# Designing a minibinder against a RodZ-like domain

The target is a cytoskeleton protein RodZ-like C-terminal domain-containing protein from Roseomonas sp. TAS13, possibly just one domain of it: MIKRQDGQGRIVLRAAPGPGEGSWVQIRAKGASRPLLSRLLRPGETYTVPAGEGMTLTTGKADALEIIVDGQTSPFLAGRTNVVRDIPLDPDRLRNPAPAGG

The starting binder has 80 residues: SLRVDVFRALKGEQEATPVLKIKGVKSKEQIYSALRKRLGSDAIKIIEELKKIPESELAGQMLEVKVNDNIFYFNLTAAQ

Modelled complex:
Amino acid sequence: MIKRQDGQGRIVLRAAPGPGEGSWVQIRAKGASRPLLSRLLRPGETYTVPAGEGMTLTTGKADALEIIVDGQTSPFLAGRTNVVRDIPLDPDRLRNPAPAGG
Amino acid sequence: SLRVDVFRALKGEQEATPVLKIKGVKSKEQIYSALRKRLGSDAIKIIEELKKIPESELAGQMLEVKVNDNIFYFNLTAAQ
């Protein structure tokens, strides 16, 4: 039986265009000691998060990164500027972050 | 040359705050010197971890170094 691949291609990371260095990103799978991805996204560059569960993202510069879920910018990073750690790469949590408890 | 921005988070914090910015880095020793000046003895463990990474692999990375209850992040950019 072919299972529906929830989250496949639904999350896109985009470094903000314009001047600056872009945003550093690290993606870790649950339980992994090494990241699956660790690189600088240069301004305007995108990365499509692969399908999977239990992944987290850490960005080195939150105000230079856009998390796009199903074609719409997630509000998760709004108002954050620098390093933000352990962001859940879950479309539902990114689309509707909890307003008081994160 | 490199530009190095350093941030710190305490265990349990989701956001890290700026600690140090170093521009025009041409050697890892310049990073070590700046860390010693800013962080004193806390720099010892950070420098030990940085020594494990070849200089040719630094540009474009974000490094994470844990020292006791602190987590340090290094944003490294190749700059001219």

The target site includes strand residues W24, Q26, R28, T58 and T59, with loops bearing E21, G60 and R80 through R85. The binder meets it with a loop at positions 13 to 16 and several strands. Every structure here, and every gain or loss, is computed rather than measured. Each design makes replacements in the parent sequence, the best binder up to that point.

## The binder's loop and first strand

What does replacing E with Y at position 15, A with G at 16 and P with G at 18 do to affinity for the target? It lowers the predicted affinity. Y15 still lies against target R80 and V84 but cannot form the salt bridge E15 made with R80, and binder Q14 loses its hydrogen bond to that arginine. G16 keeps its backbone pairing with target V83 but has no side chain to rest on it. Position 18 had little contact to lose.

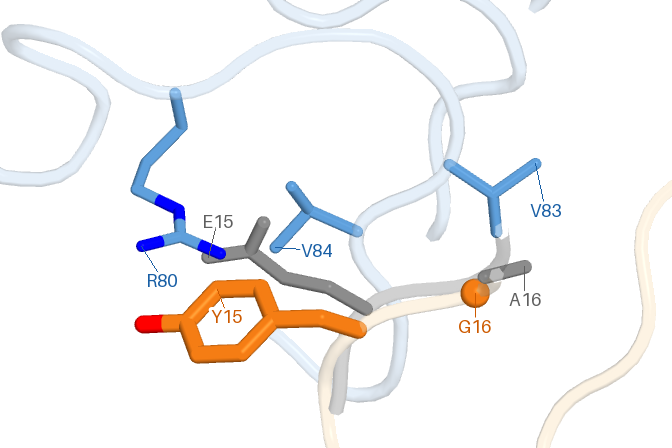
E15Y and A16G near target R80, V83 and V84, with old side chains gray, new ones orange and target residues blue. The close-ups each come from a single predicted structure, whose polar contacts are dashed; the text follows the consensus of the predictions, so the two can differ.

How is the thermodynamic favourability of binding affected by R to K at position 3 and L to R at 10? It goes up in the model, and this becomes the parent sequence. K3 preserves the salt bridge to target E21, and neither residue at 10 makes steady contact. Binder Q14 gains contact with target F76, while E15 loses V84. These small shifts do not clearly explain the gain.

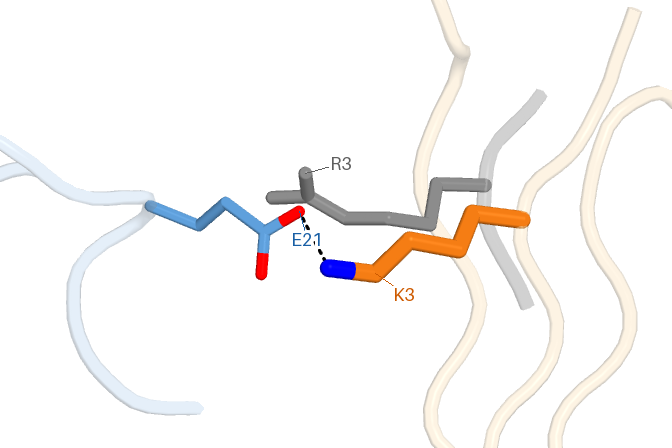
R3K beside target E21.

## The strands facing target W24

Can A to K at position 9, Q to W at 61 and M to K at 62 be regarded as beneficial for engaging the target? No, they are predicted to be severely detrimental, and the binder cannot be placed reliably. In the parent, M62 nestles against target W24, Q26, T58 and T59, where a charge may be poorly accommodated. Q61 bonds to W24 through its backbone, and A9 only grazes target R85. Any of these replacements could contribute.

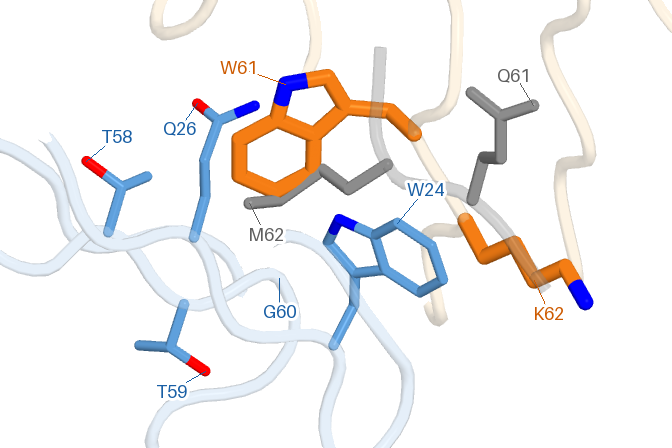
M62K and Q61W with target W24, Q26, T58, T59 and G60.

What happens to affinity with A to G at position 16, Q to L at 61 and N to F at 75? The prediction falls steeply. F75 adds contact with target V83 but loses asparagine's hydrogen bond to the backbone of target G60. Binder positions 61 and 76 lose their backbone bonds to W24, M62 loses its bond to Q26, and G16 gives up its packing against V83. Binder D5 also comes close to the similarly charged target E21. The added hydrophobic contact apparently cannot repay all this.

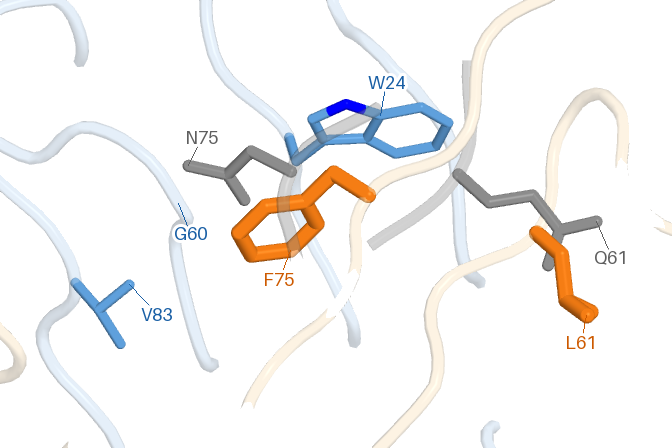
N75F and Q61L with target W24, G60 and V83.

## Along the target's R80 to R85 loop

Does binding become more favourable with E to V at position 15 and Y to Q at 73? It becomes far less so in the model, with no dependable placement. Valine cannot pair with the charge of target R80, and glutamine lacks the ring that Y73 laid against target V83 and R85.

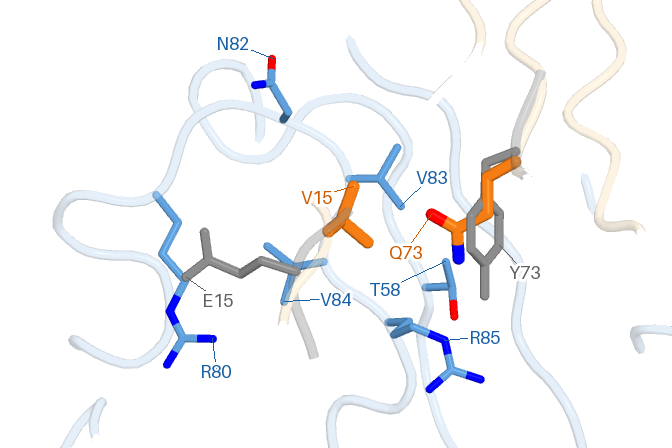
Y73Q and E15V laid onto the parent's pose, with target T58, R80, N82, V83, V84 and R85.

Are E to D at position 15, A to N at 16 and Q to M at 61 beneficial? No, the predicted harm is large and the binding geometry uncertain. Aspartate keeps the charge but may fall short of target R80, while asparagine puts a larger, polar group where alanine met target V83. The contribution of M61 cannot be separated.

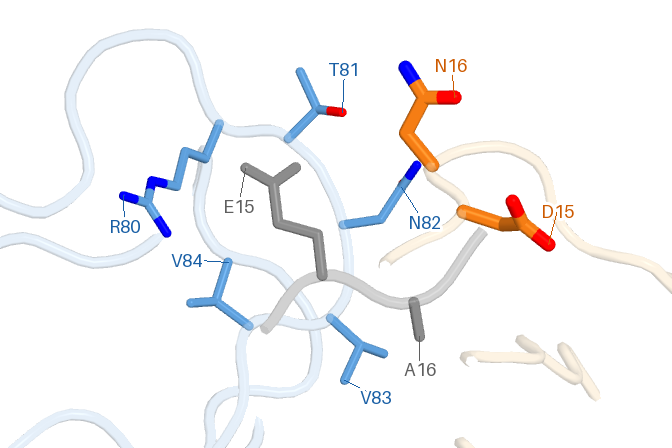
A16N and E15D laid onto the parent's pose, with target R80, T81, N82, V83 and V84.

What do F to I at position 7 and E to K at 15 do to affinity? They sharply lower the estimate, leaving no trustworthy arrangement. Lysine brings a positive charge to a position that paired with target R80, and isoleucine removes the ring resting on target N82 and V83.

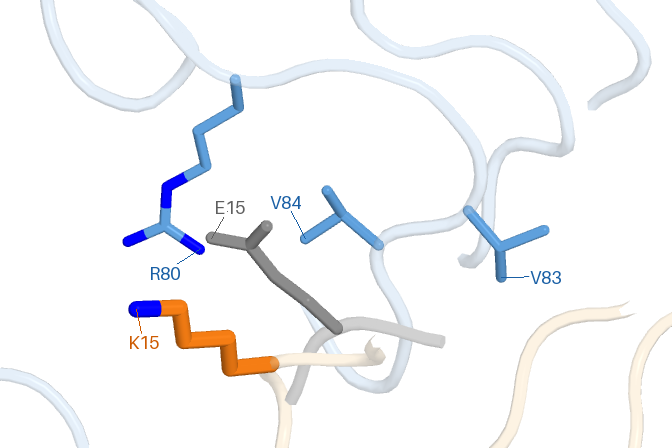
E15K with target R80, V83 and V84.

How is favourability affected by Q to D at position 14, M to V at 62 and N to S at 75? It drops greatly in the calculation, and the binder finds no clear position. Q14 touches target F76 and V84 and hydrogen-bonds to R80 and the R85 backbone. Its shorter replacement may not span these partners, and V62 and S75 likewise offer less reach around target W24.

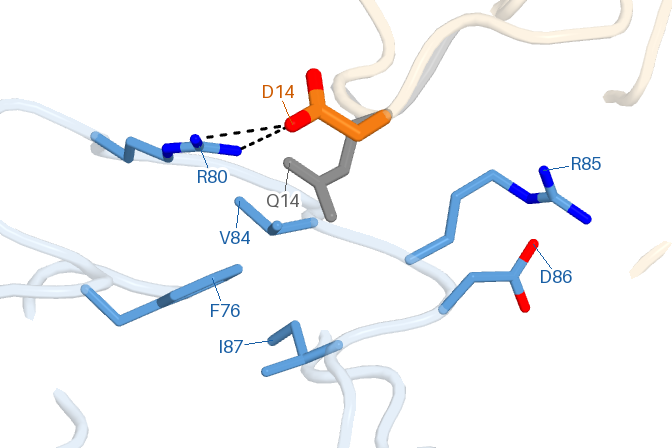
Q14D with target F76, R80, V84, R85, D86 and I87.

Do E to K at position 15 and L to V at 76 help engagement? No, they are predicted to hinder it. K15 loses the salt bridge to target R80 and only brushes T81 and V83, while V76 retains the backbone bond to target W24. The missing charge pair is the likelier cause. This decline is milder than when K15 came with I7, hinting that binder F7 matters too.

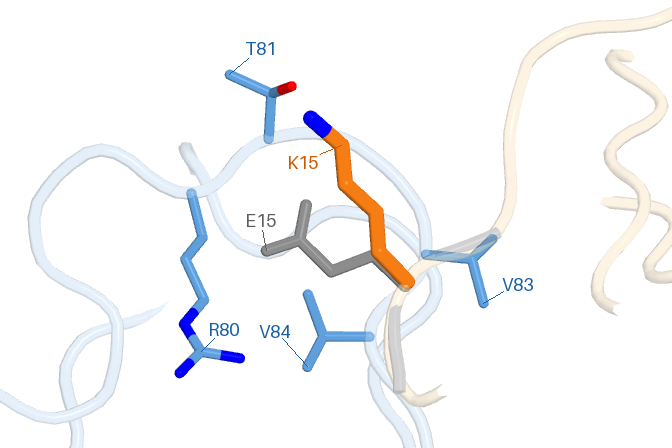
E15K with target R80, T81, V83 and V84.

What becomes of affinity with Q to L at position 14 and G to D at 60? It is predicted to fall a long way, and the binder shifts. D60 gains backbone pairing and packing with target L40, but L14 merely rests on target V83, without glutamine's hydrogen bonds. Binder E13 also lets go of R85, and E15 of R80, so much of the loop's polar network is gone.

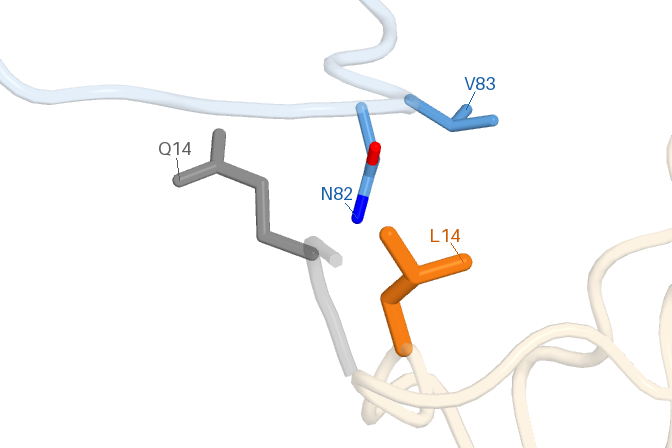
Q14L near target N82 and V83, with the old binder laid onto the new pose.

How does favourability respond to A to V at position 9 and A to L at 16? It goes far down in the model, which cannot settle on a complex. A9 hardly reaches target R85, but A16 lies against V83 and pairs with its backbone. Leucine may crowd that close approach.

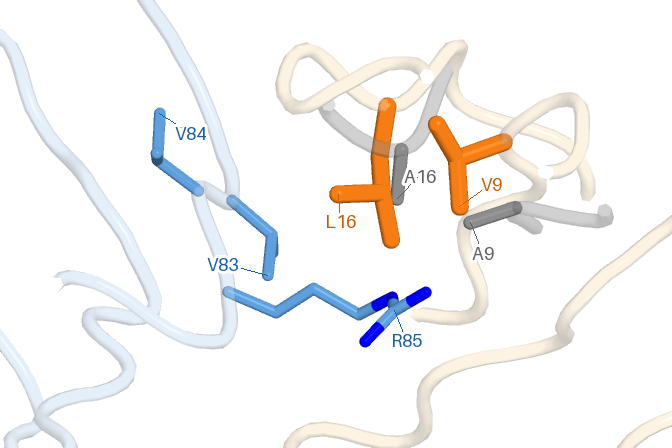
A16L and A9V with target V83, V84 and R85.

## The binder's third and fourth strands and their surroundings

Can A to V at position 16 and M to V at 62 be considered beneficial? No, they are expected to be very damaging, and the docking is unresolved. Both remain hydrophobic, so shape may be the problem: valine is bulkier than alanine beside target V83, and shorter and stiffer than methionine beside target W24.

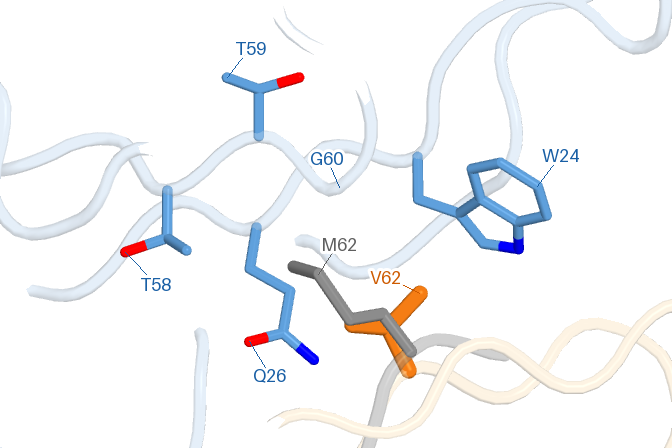
M62V laid onto the parent's pose, with target W24, Q26, T58, T59 and G60.

What do M to R at position 62 and N to V at 75 do to affinity? They cut the prediction heavily, again without a reliable placement. Arginine brings bulk and charge to methionine's place by target W24, and valine cannot make N75's side-chain hydrogen bond to target G60.

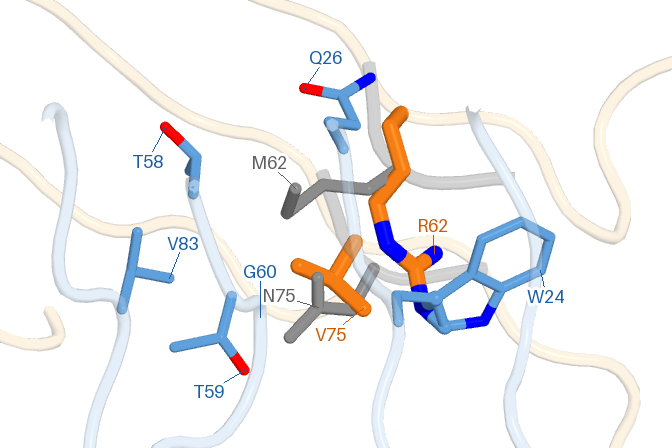
M62R and N75V with target W24, Q26, T58, T59, G60 and V83.

How is favourability affected by K to Q at position 21, E to P at 64 and F to E at 72? The computed favourability rises, giving a new parent sequence. E72 forms a salt bridge with target R85, where phenylalanine had no steady contact. P64 trades the salt bridge to target R28 for packing against Q26, and position 21 stays out of contact. Binder R10 now bonds to R85 through its backbone, and Q14 reaches the backbone of target D86.

The fourth strand seems to slide by a residue: binder F74 takes over from Y73 at target V83, L76 from N75 at W24 and G60, and T77 supplies the backbone bond to W24. No single replacement can be credited.

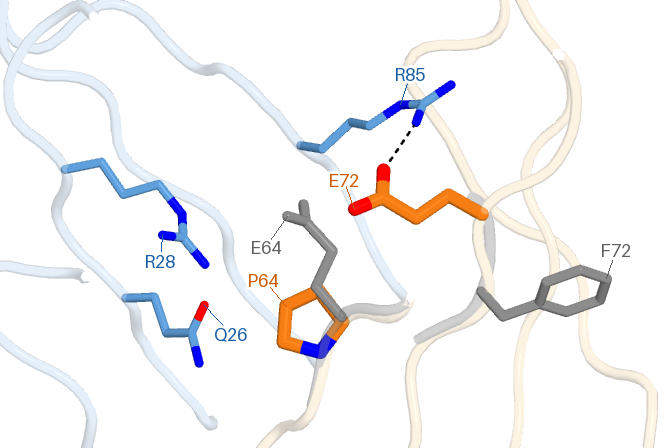
E64P and F72E with target Q26, R28 and R85.

Is engagement helped by Q to Y at position 14, L to N at 76 and T to F at 77? No, the predicted loss is large, and the binder's location is in doubt. Tyrosine probably cannot reproduce Q14's bonds around target R80, R85 and D86, and asparagine makes L76's contact with target W24, G60 and V83 polar. T77 bonds through its backbone, which phenylalanine could in principle also do.

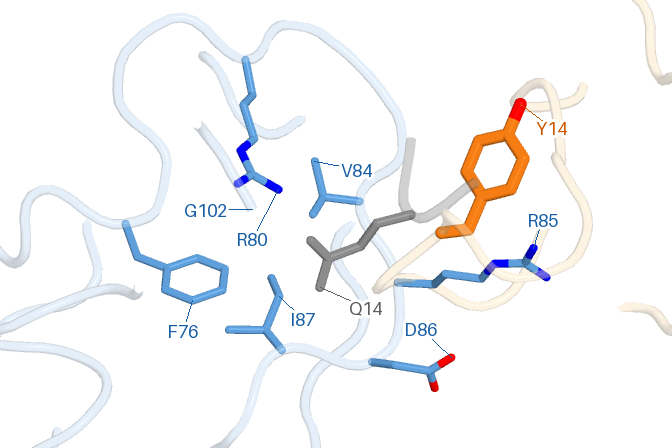
Q14Y laid onto the parent's pose, with target F76, R80, V84, R85, D86, I87 and G102.

What do N to I at position 75 and T to F at 77 do to affinity? They raise the predicted affinity, and both are kept. Position 75 has no steady contact before or after, and F77 retains the backbone bond to target W24. The contacts do not explain the gain, though both new residues generally suit strands. That F77 is tolerated here suggests Y14 or N76 caused the previous decline.

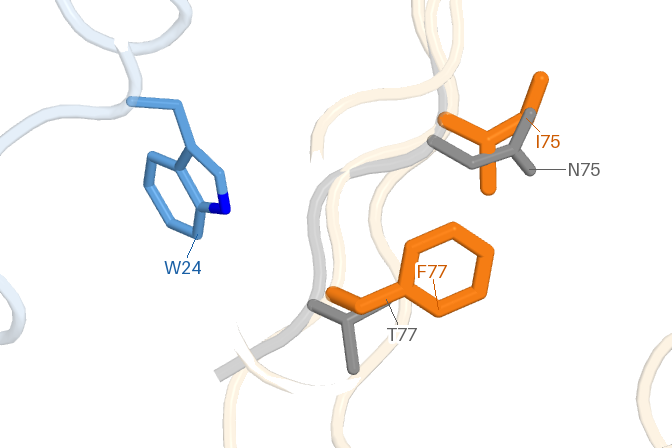
T77F and N75I near target W24.

## What the target wants

This design is the best overall, predicted to bind far better than the start and with a confidently modelled interface: SLKVDVFRARKGEQEATPVLQIKGVKSKEQIYSALRKRLGSDAIKIIEELKKIPESELAGQMLPVKVNDNIEYFILFAAQ

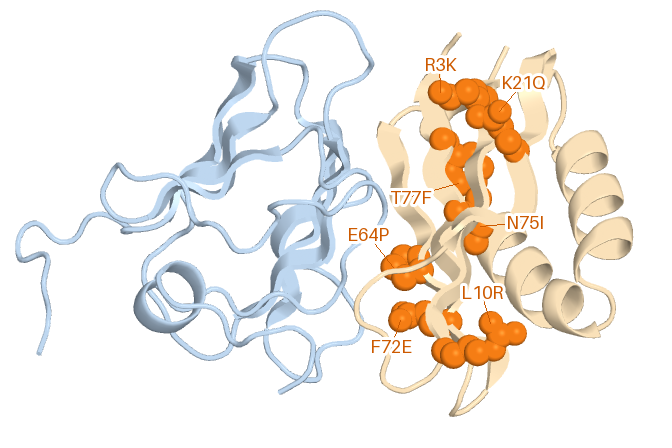
The final complex, with the target pale blue, the binder pale orange and side chains that differ from the start as orange spheres.

Since replacements always came in groups, these preferences are inferences. Along the target's R80 to R85 loop, the predictions favour binder Q14 for hydrogen bonding, E15 for pairing with R80, a small alanine at 16 against V83, and an aromatic F7 beside N82 and V83. Around target W24 they favour a flexible, uncharged M62 and backbone hydrogen bonds from positions 61, 62 and 77. With the fourth strand in its final position, F74 and L76 supply hydrophobic packing and an acid at 72 meets target R85. A positive residue at 3 complements target E21, while the salt bridge to R28 appears dispensable.

The predictions argue against removing, shortening or reversing the acid at 15, enlarging or stripping the side chain at 16, putting charge or branching at 62, or giving up the hydrogen bonds of Q14 for new packing.